# Varying an antibody Fv against an Actinoplanes flavin reductase

An arginine on a helix of the Actinoplanes flavin reductase stood out in this site, ringed by three acidic side chains of the starting antibody Fv. Farther along, the target turned acidic and ran into a loop.

Target sequence: MLQPRTEHRYVRPSWNCLRCGDPWPCARARADLVEQFDPADIPLTAYLSAALFEALNDHVVRSLPVPSDLHDRILGWVRDHQP

Starting Fv: VH: DVQLQESGPSLVKPSQTLSLTCSVTGDAKTIYRLSWIRKFPGNRLEYMGYVFLSGSTLYNPSLKSRISITRDTSKNQYYLDLNSVTTEDTATYYCANLRYGYWGQGTLVTVSA VL: DIVLTQSPATLSVTPGNSVSLSCRASQSVSEVLHWYQQKSHESPRLLIKFKDELMSGIPSRFSGSGSGTDFTLSINSVETEDFGMYFCQQLYRLLSTFGGGTKLEIK

Predicted starting complex, target first:
């Protein structure tokens, strides 16, 4: 999976931000993601959907409860940054 | 460790097209998106728009029918064209990479008859 | 458009004293508020990213705080090289905007 240019990266398996500890993507990660994803290449939503799949898998494989907000947290927020 | 340098004419007549070049030297691979910003007399800054390496752009709606931002990736150069200029377009023009805070030195363009 | 209002427009200070510069956004910009310094005949210099992340090489007397709509740049013990213009910038929306600036001048 592509590694975006940001210091606010997720840590597996918790999917919290490495830098600030907030659930990923934190406010700063969101800003960096929106800034660097070129719509002519891989859409941001495609990257985030792949991230969501990996986060779901990490929870299931480890028998952890899946947070009820995981879809909205990882993917749903993009609506606020549409052109 | 990236340097940005604006170049182009310092004087443009009303109704003409203002054309500027931003040249990128040093570690150009860190630049994936290039912005143009201008500063008017009186210190007001205006974000004009950006272009990705792919050519994808975003323009300030106040300029949308007049502005074009393009690039030539083989030359590490980015271009600003602003059509149909008036004296209100007199400003110092900057190219910048906002992710890392790299700004060119700026170039003053005066629009005068 | 998100309007950023900086206050005061001009701030006179004697070197050695501390100051705070205000930036207020017309709507929330979350934490995506940056601060620049611009001296005469120079390009803007990025001081702080994301409200409070000090850029490498910037003196520790600079600090930032705030969130949402209200942000503050603080300069502890102003030095003579600190005089000049200060701008805030939001990058929360794709269309970035700048504040009108605060001029920091010697009293």
């Amino acid at each position: 999976m592509l590694q975006p240019r940001t210091e606010h990266r997720y840590v597996r398996p918790s999917w919290n931000c490495l830098r600030c500890g907030d659930p990923w993507p934190c406010a700063r990660a969101r800003a960096d993601l929106v800034e660097q994803f070129d719509p002519a290449d891989i859409p941001l939503t495609a990257y985030l959907s792949a991230a969501l799949f990996e986060a779901l898998n990490d929870h299931v494989v480890r028998s952890l409860p899946v947070p009820s907000d995981l879809h909205d947290r990882i993917l749903g927020w993009v609506r606020d940054h549409q052109p | 460790d990236v340097q940005l340098q604006e170049s182009g004419p310092s004087l443009v007549k009303p109704s003409q097209t203002l054309s500027l070049t931003c040249s990128v030297t040093g570690d150009a691979k860190t630049i994936y998106r290039l912005s143009w910003i201008r500063k008017f007399p009186g210190n007001r800054l205006e974000y004009m728009g950006y272009v990705f390496l792919s050519g994808s752009t975003l323009y300030n709606p106040s300029l949308k029918s007049r502005i074009s931002i393009t690039r030539d990736t083989s030359k590490n150069q980015y271009y600003l064209d602003l059509n149909s200029v008036t004296t209100e377009d007199t400003a110092t023009y900057y190219c910048a990479n906002l992710r890392y805070g790299y700004w060119g030195q700026g170039t003053l363009v005066t629009v005068s008859a | 458009d998100i309007v950023l209002t900086q206050s005061p427009a001009t701030l006179s200070v004697t070197p050695g004293n501390s100051v705070s510069l205000s930036c207020r956004a017309s709507q929330s910009v979350s934490e995506v508020l940056h601060w620049y310094q611009q001296k005469s005949h120079e390009s803007p210099r990025l001081l702080i990213k994301f409200k409070d992340e000090l850029m490498s090489g910037i003196p520790s007397r600079f600090s930032g705080s705030g969130s949402g709509t209200d942000f503050t740049l603080s300069i502890n013990s102003v030095e003579t090289e600190d005089f000049g213009m200060y701008f805030c910038q939001q990058l929360y929306r794709l269309l970035s905007t700048f504040g009108g600036g605060t001029k920091l001048e010697i009293k």

The structures and binding effects described here, however plausible, were computed and never measured. Binder residues are marked heavy or light and numbered sequentially along each chain; unmarked residues belong to the target. Each variant was compared with its parent, the best design up to that point.

## Heavy R33K + S56N

Heavy Arg33 formed a salt bridge with Glu35, and heavy Ser56 hydrogen-bonded to Asp38. Computed binding was essentially unaltered. Both replacements kept those interactions, probably explaining the tie, and the parent stayed.

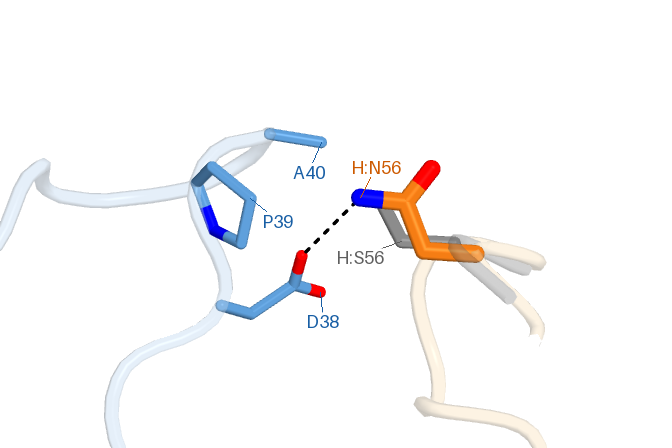
Heavy S56N beside Asp38, Pro39 and Ala40, with the old side chain gray, the new one orange and target residues blue. The close-ups each come from a single predicted structure, whose polar contacts are dashed; a bond that most other predictions lack is treated as absent in the text.

## Heavy T30S + S56T + Y100L + light D52G

Heavy Thr30 and heavy Tyr100 grazed Arg5, heavy Ser56 bonded to Asp38, and light Asp52 paired with Arg28. Relative to the parent, the variant lost predicted affinity. Heavy Thr56 still bonded to Asp38, but heavy Leu100 and light Gly52 made no lasting contact. The missing Arg28 salt bridge was a plausible cause.

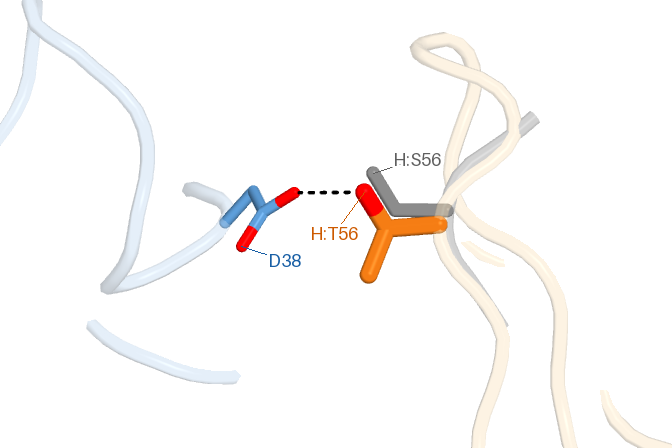
Heavy S56T beside Asp38, with the old binder overlaid on the new pose.

## Heavy R33Y + light E31M

Heavy Arg33 paired with Glu35, while light Glu31 paired with Arg28 and lay against Ala27. The modelled interface came out far worse, and the binder could not be placed reliably. Removing a complementary charge from each chain at once probably cost too much.

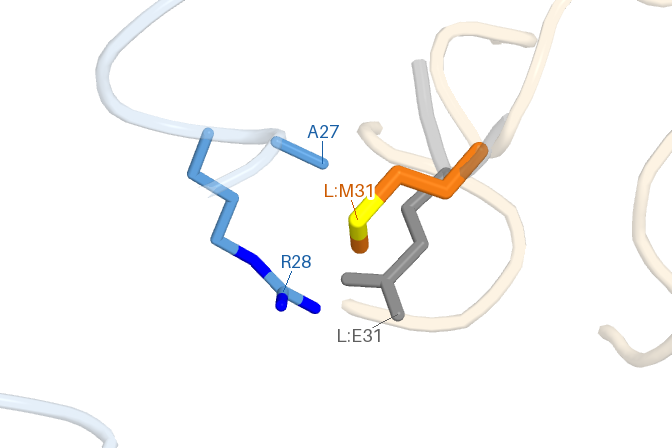
Light E31M with Ala27 and Arg28.

## Heavy Y32W + Y100A

Heavy Tyr32 touched Arg5, Glu35 and Gln36, hydrogen-bonding to Glu35; heavy Tyr100 only brushed Arg5. This variant was predicted to bind about as tightly as the parent, and was not kept. Heavy Trp32 still rested on Arg5 and Gln36, while heavy Ala100 had no stable partner. The tyrosine's bond to Glu35 appeared dispensable.

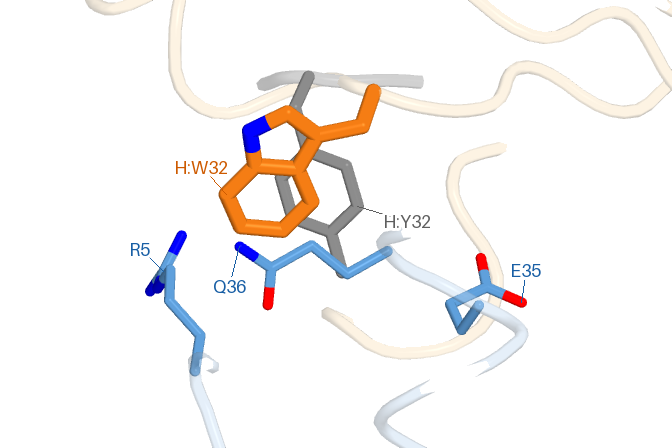
Heavy Y32W with Arg5, Glu35 and Gln36.

## Light F50I + L94I

Light Phe50, in CDR-L2, lay across Arg28, Ala31 and Asp32, and light Leu94 touched Val34 and Pro83. Computed binding was far weaker, with no dependable placement. A beta-branched isoleucine may cover a helix less well than a flat ring, although either change could have been responsible.

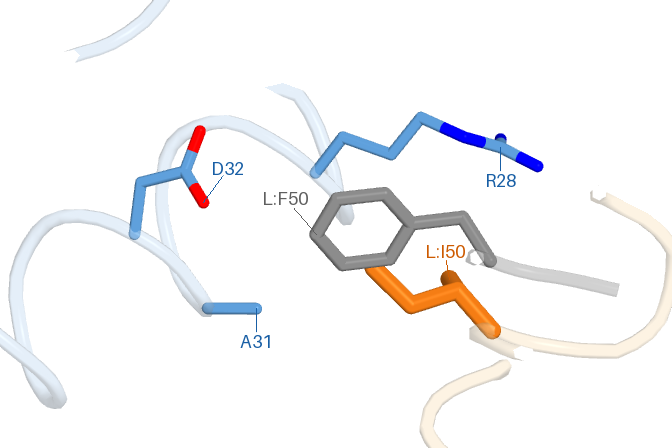
Light F50I with Arg28, Ala31 and Asp32.

## Heavy R33K + light L91K

Heavy Arg33 held Glu35, whereas light Leu91, in CDR-L3, had no regular partner. The variant gained predicted affinity and became the parent. Heavy Lys33 kept the salt bridge, and light Lys91 just reached Glu35. Extra positive charge near that carboxylate may have helped, but so faint a contact explained little.

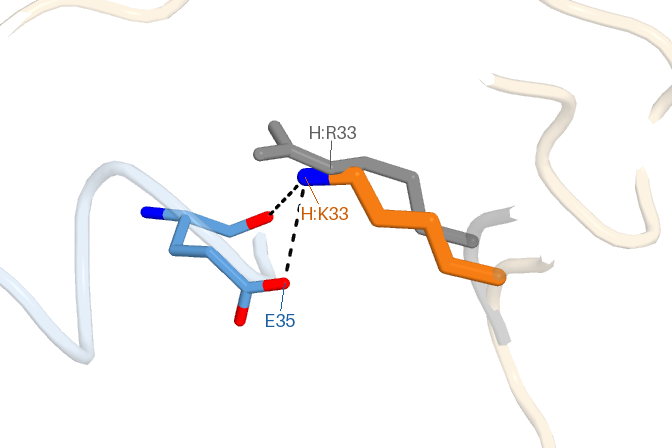
Heavy R33K beside Glu35.

## Heavy F52W + S54A + S56K + light E53Q

In CDR-H2, heavy Phe52 covered Gln36 through Pro39, and both serines bonded to Asp38. Light Glu53 engaged His8, Arg19 and Arg28. The predicted interface was far poorer than the parent's. Heavy Lys56 paired with Asp38, but heavy Ala54 lost its bond, heavy Trp52 left Pro39, and light Gln53 formed no salt bridges. One new ion pair apparently could not repay those losses.

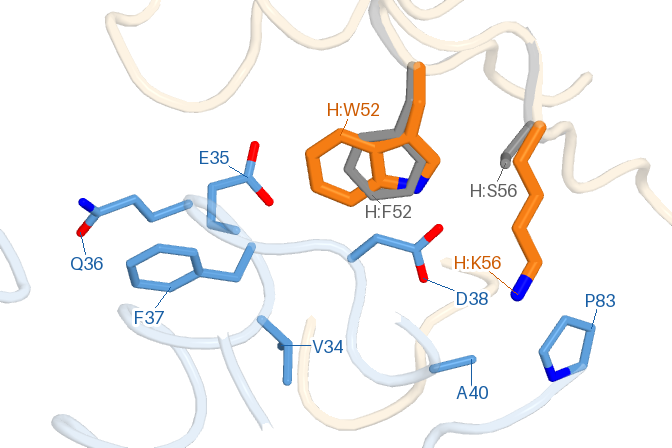
Heavy F52W + S56K with Val34 through Asp38, Ala40 and Pro83, the old binder overlaid on the new pose.

## Heavy Y32V + light V32A

Heavy Tyr32 contacted Arg5, Glu35 and Gln36, and light Val32 sat on Ala31. The variant was expected to bind less tightly than the parent. Neither smaller side chain stayed in touch with the target, suggesting that packing had been given up with no bond to replace it.

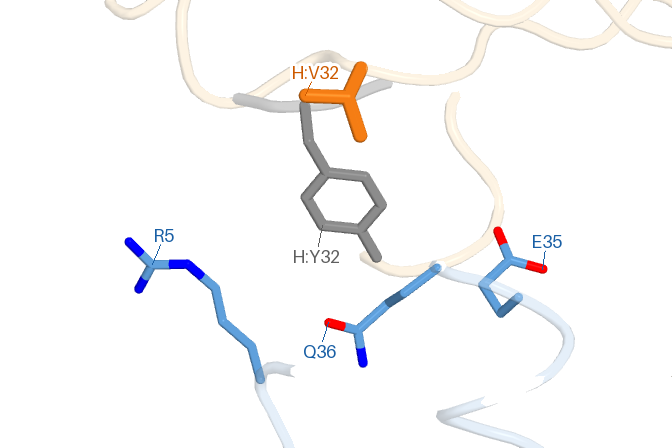
Heavy Y32V with Arg5, Glu35 and Gln36.

## Heavy F52Y + R99W

Heavy Phe52 lay along Gln36 through Pro39; heavy Arg99, in CDR-H3, bonded to the Arg5 backbone and paired with Glu7. Computed binding was tighter, and both changes were carried forward. Heavy Tyr52 added a hydrogen bond to the Val34 backbone, and heavy Trp99 spread over Arg5, Asp32, Glu35 and Gln36. The hydroxyl, the broader packing or both could have contributed.

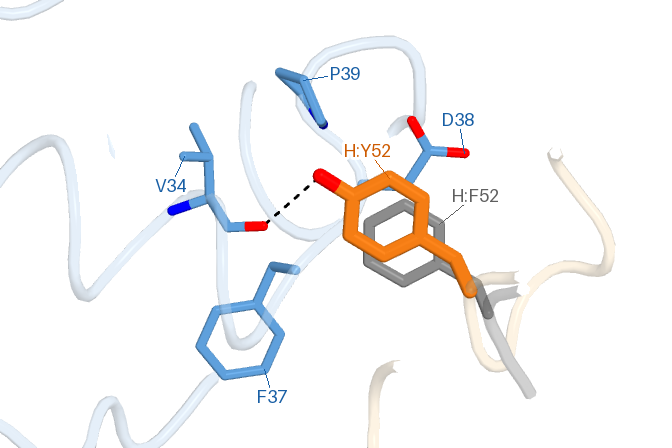
Heavy F52Y with Val34, Phe37, Asp38 and Pro39, the old binder overlaid on the new pose.

## Heavy A28S + light V32L

Heavy Ala28 made no lasting contact, and light Val32 touched Ala27 and Ala31. Predicted affinity was about unchanged, so the parent stayed. Light Leu32 also reached Arg28, and light Lys49 paired with Asp32, but these added contacts brought no evident benefit.

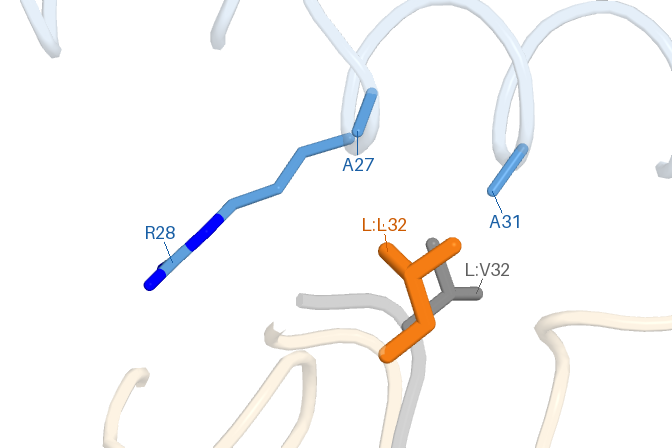
Light V32L with Ala27, Arg28 and Ala31.

## Heavy Y52S + light E31Y + Y92Q + L94P

Heavy Tyr52 covered Val34 and Phe37 through Pro39, and light Glu31 paired with Arg28. Light Tyr92 grazed His81, while light Leu94 touched Val34, His81 and Gln82. The modelled interface was far worse, and no credible bound arrangement emerged. Giving up a ring, a salt bridge and leucine packing together probably weakened several anchors.

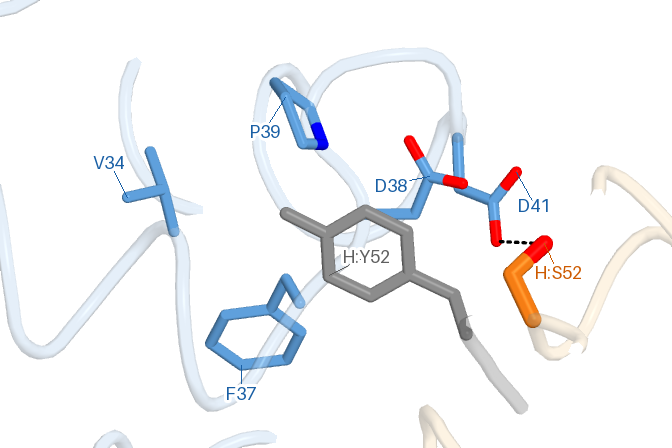
Heavy Y52S with Val34, Phe37, Asp38, Pro39 and Asp41.

## Heavy Y32N + W99Y + Y100N + light K91L

Heavy Tyr32 rested on Gln36 and Phe37, and heavy Trp99 on Arg5 and the helix. Heavy Tyr100 bonded to Arg5, and light Lys91 by now paired with Glu35. The variant was predicted to bind about as well as the parent, which was retained. Heavy Tyr99 preserved the packing, and it and heavy Asn32 bonded to target backbone. With a salt bridge from light Lys49 to Asp32, this may have offset the bonds lost at heavy 100 and light 91.

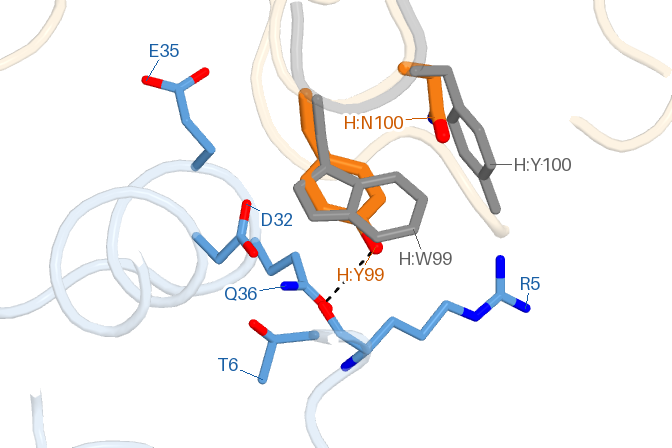
Heavy W99Y + Y100N with Arg5, Thr6, Asp32, Glu35 and Gln36.

## Heavy Y32S + L98N + W99P + light V32L

Heavy Tyr32 touched Gln36 and Phe37, heavy Leu98 brushed Glu35, and heavy Trp99 covered Arg5, Asp32, Glu35 and Gln36. Light Val32 met Ala27 and Ala31. Computed binding was tighter, making this the parent.

Heavy Ser32 bonded to the Gln36 backbone, heavy Asn98 still only brushed Glu35, and heavy Pro99 rested on Glu35 alone. Light Leu32 reached Arg28 and light Lys49 paired with Asp32, as in an earlier tie. The contacts did not clearly explain the gain; proline may have stiffened CDR-H3 in a suitable shape.

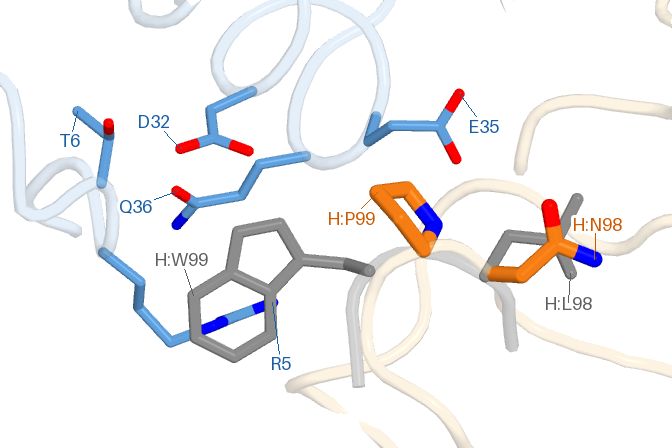
Heavy W99P + L98N with Arg5, Thr6, Asp32, Glu35 and Gln36.

## Heavy T30Q + Y52N + P99N + light E53R

Heavy Thr30 bonded through its backbone to Arg5, heavy Tyr52 covered Phe37 through Pro39, and heavy Pro99 touched Glu35. Light Glu53 bridged Arg19 and Arg28. The variant showed a large loss of predicted affinity. Heavy Asn52 bonded to Asp38 and Asp41 but gave up most of the ring's packing. Light Arg53 found Glu7 yet sat near Arg19, where repulsion was likely, and heavy Lys33 lost its Glu35 salt bridge.

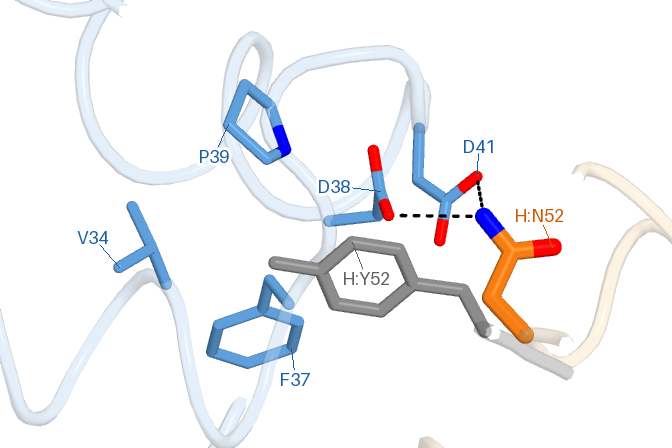
Heavy Y52N with Val34, Phe37, Asp38, Pro39 and Asp41.

## Heavy S54R + P99K + light E31Y + E53N

Heavy Ser54 bonded to Asp38 and heavy Pro99 touched Glu35. Both light glutamates paired with Arg28, and light Glu53 also with Arg19. The computed interface fell far below the parent's. Heavy Arg54 paired with Asp41 and heavy Lys99 with Asp32, but light Tyr31 offered only packing and light Asn53 disengaged. The new salt bridges seemingly could not replace those to the target's arginines.

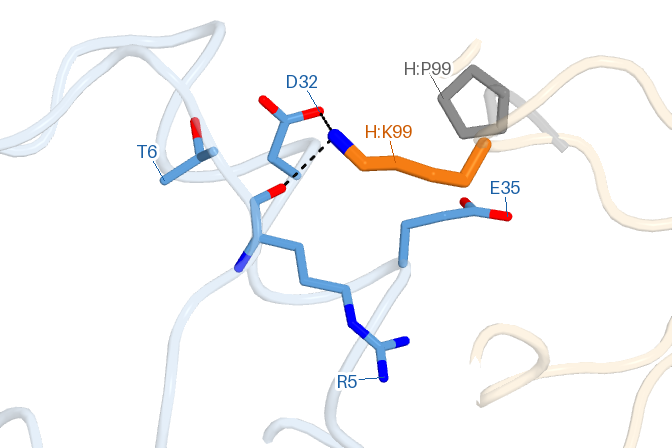
Heavy P99K with Arg5, Thr6, Asp32 and Glu35.

## Heavy L58R + P99A + light E31Y + L32P

Heavy Leu58 touched Pro83, heavy Pro99 touched Glu35, light Glu31 paired with Arg28, and light Leu32 covered Ala27, Arg28 and Ala31. This variant was expected to bind far less tightly. Heavy Ala99 kept its contact, but heavy Arg58 only skimmed Pro83, and both new light residues let go of the helix. That loss of grip by CDR-L1 seemed the likeliest cause.

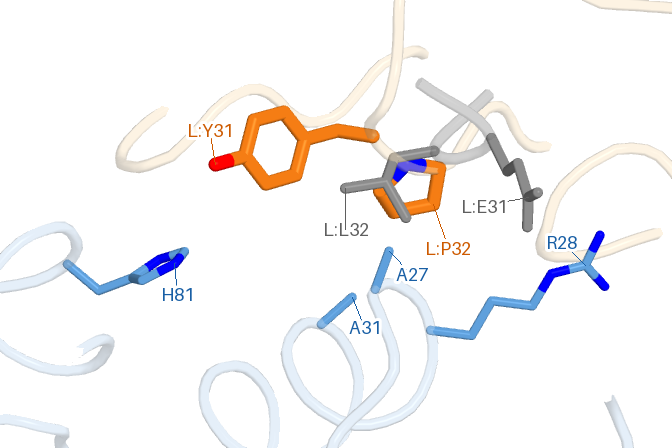
Light L32P + E31Y with Ala27, Arg28, Ala31 and His81.

## Heavy S56R + N98R

Heavy Ser56 bonded to Asp38, and heavy Asn98 grazed Glu35. Computed binding was weaker. The arginines formed salt bridges with Asp38 and Glu35 respectively, so the contacts did not account for the decline. Confining and desolvating long charged side chains may have cost more than the pairing returned.

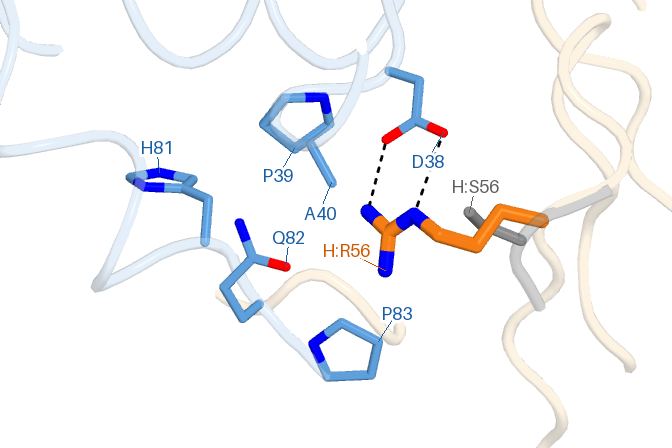
Heavy S56R with Asp38 through Ala40 and His81 through Pro83.

## The resulting design

The best design came from heavy Y32S + L98N + W99P + light V32L. Relative to the start it carried heavy Y32S + R33K + F52Y + L98N + R99P and light V32L + L91K. It was predicted to bind far better, with a confidently modelled interface.

Final Fv: VH: DVQLQESGPSLVKPSQTLSLTCSVTGDAKTISKLSWIRKFPGNRLEYMGYVYLSGSTLYNPSLKSRISITRDTSKNQYYLDLNSVTTEDTATYYCANNPYGYWGQGTLVTVSA VL: DIVLTQSPATLSVTPGNSVSLSCRASQSVSELLHWYQQKSHESPRLLIKFKDELMSGIPSRFSGSGSGTDFTLSINSVETEDFGMYFCQQKYRLLSTFGGGTKLEIK

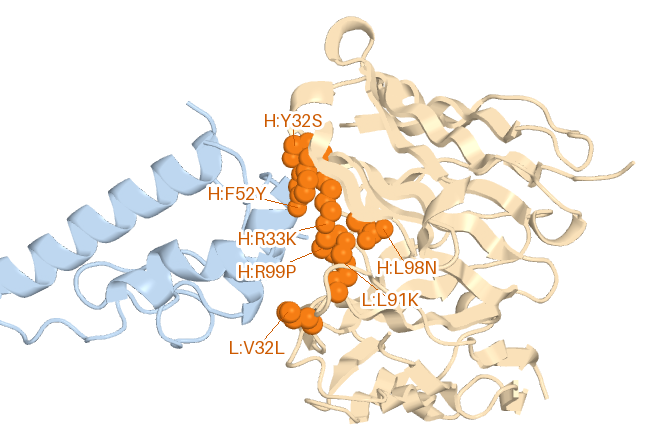
The whole final complex, with the target pale blue, the binder pale orange and side chains that differ from the start as orange spheres.

## What this target wants

The predictions favored acidic side chains at light 31, 52 and 53 around Arg28, with light Glu53 also reaching Arg19. Beside them, light Phe50 and a valine or leucine at light 32 covered the helix near Ala31. Glu35 suited a lysine or arginine at heavy 33, joined in the best design by light Lys91, though one variant gave up that lysine and still tied.

Along the target's loops, the models preferred tyrosine or phenylalanine at heavy 52, small hydrogen-bond donors at heavy 54 and 56 facing Asp38, and light Leu94 near His81 through Pro83. Heavy 32 and 99 were more permissive: the first accepted aromatic or small polar residues that stayed in touch with Gln36, and the second accepted aromatics or proline.

Changes always came in groups, so these assignments remain inferences. On that footing, the predictions argued against removing the acids around Arg28, replacing the rings at heavy 52 or light 50 with smaller side chains, putting proline at light 32 or 94, and trading the CDR-H2 serines for long basic residues.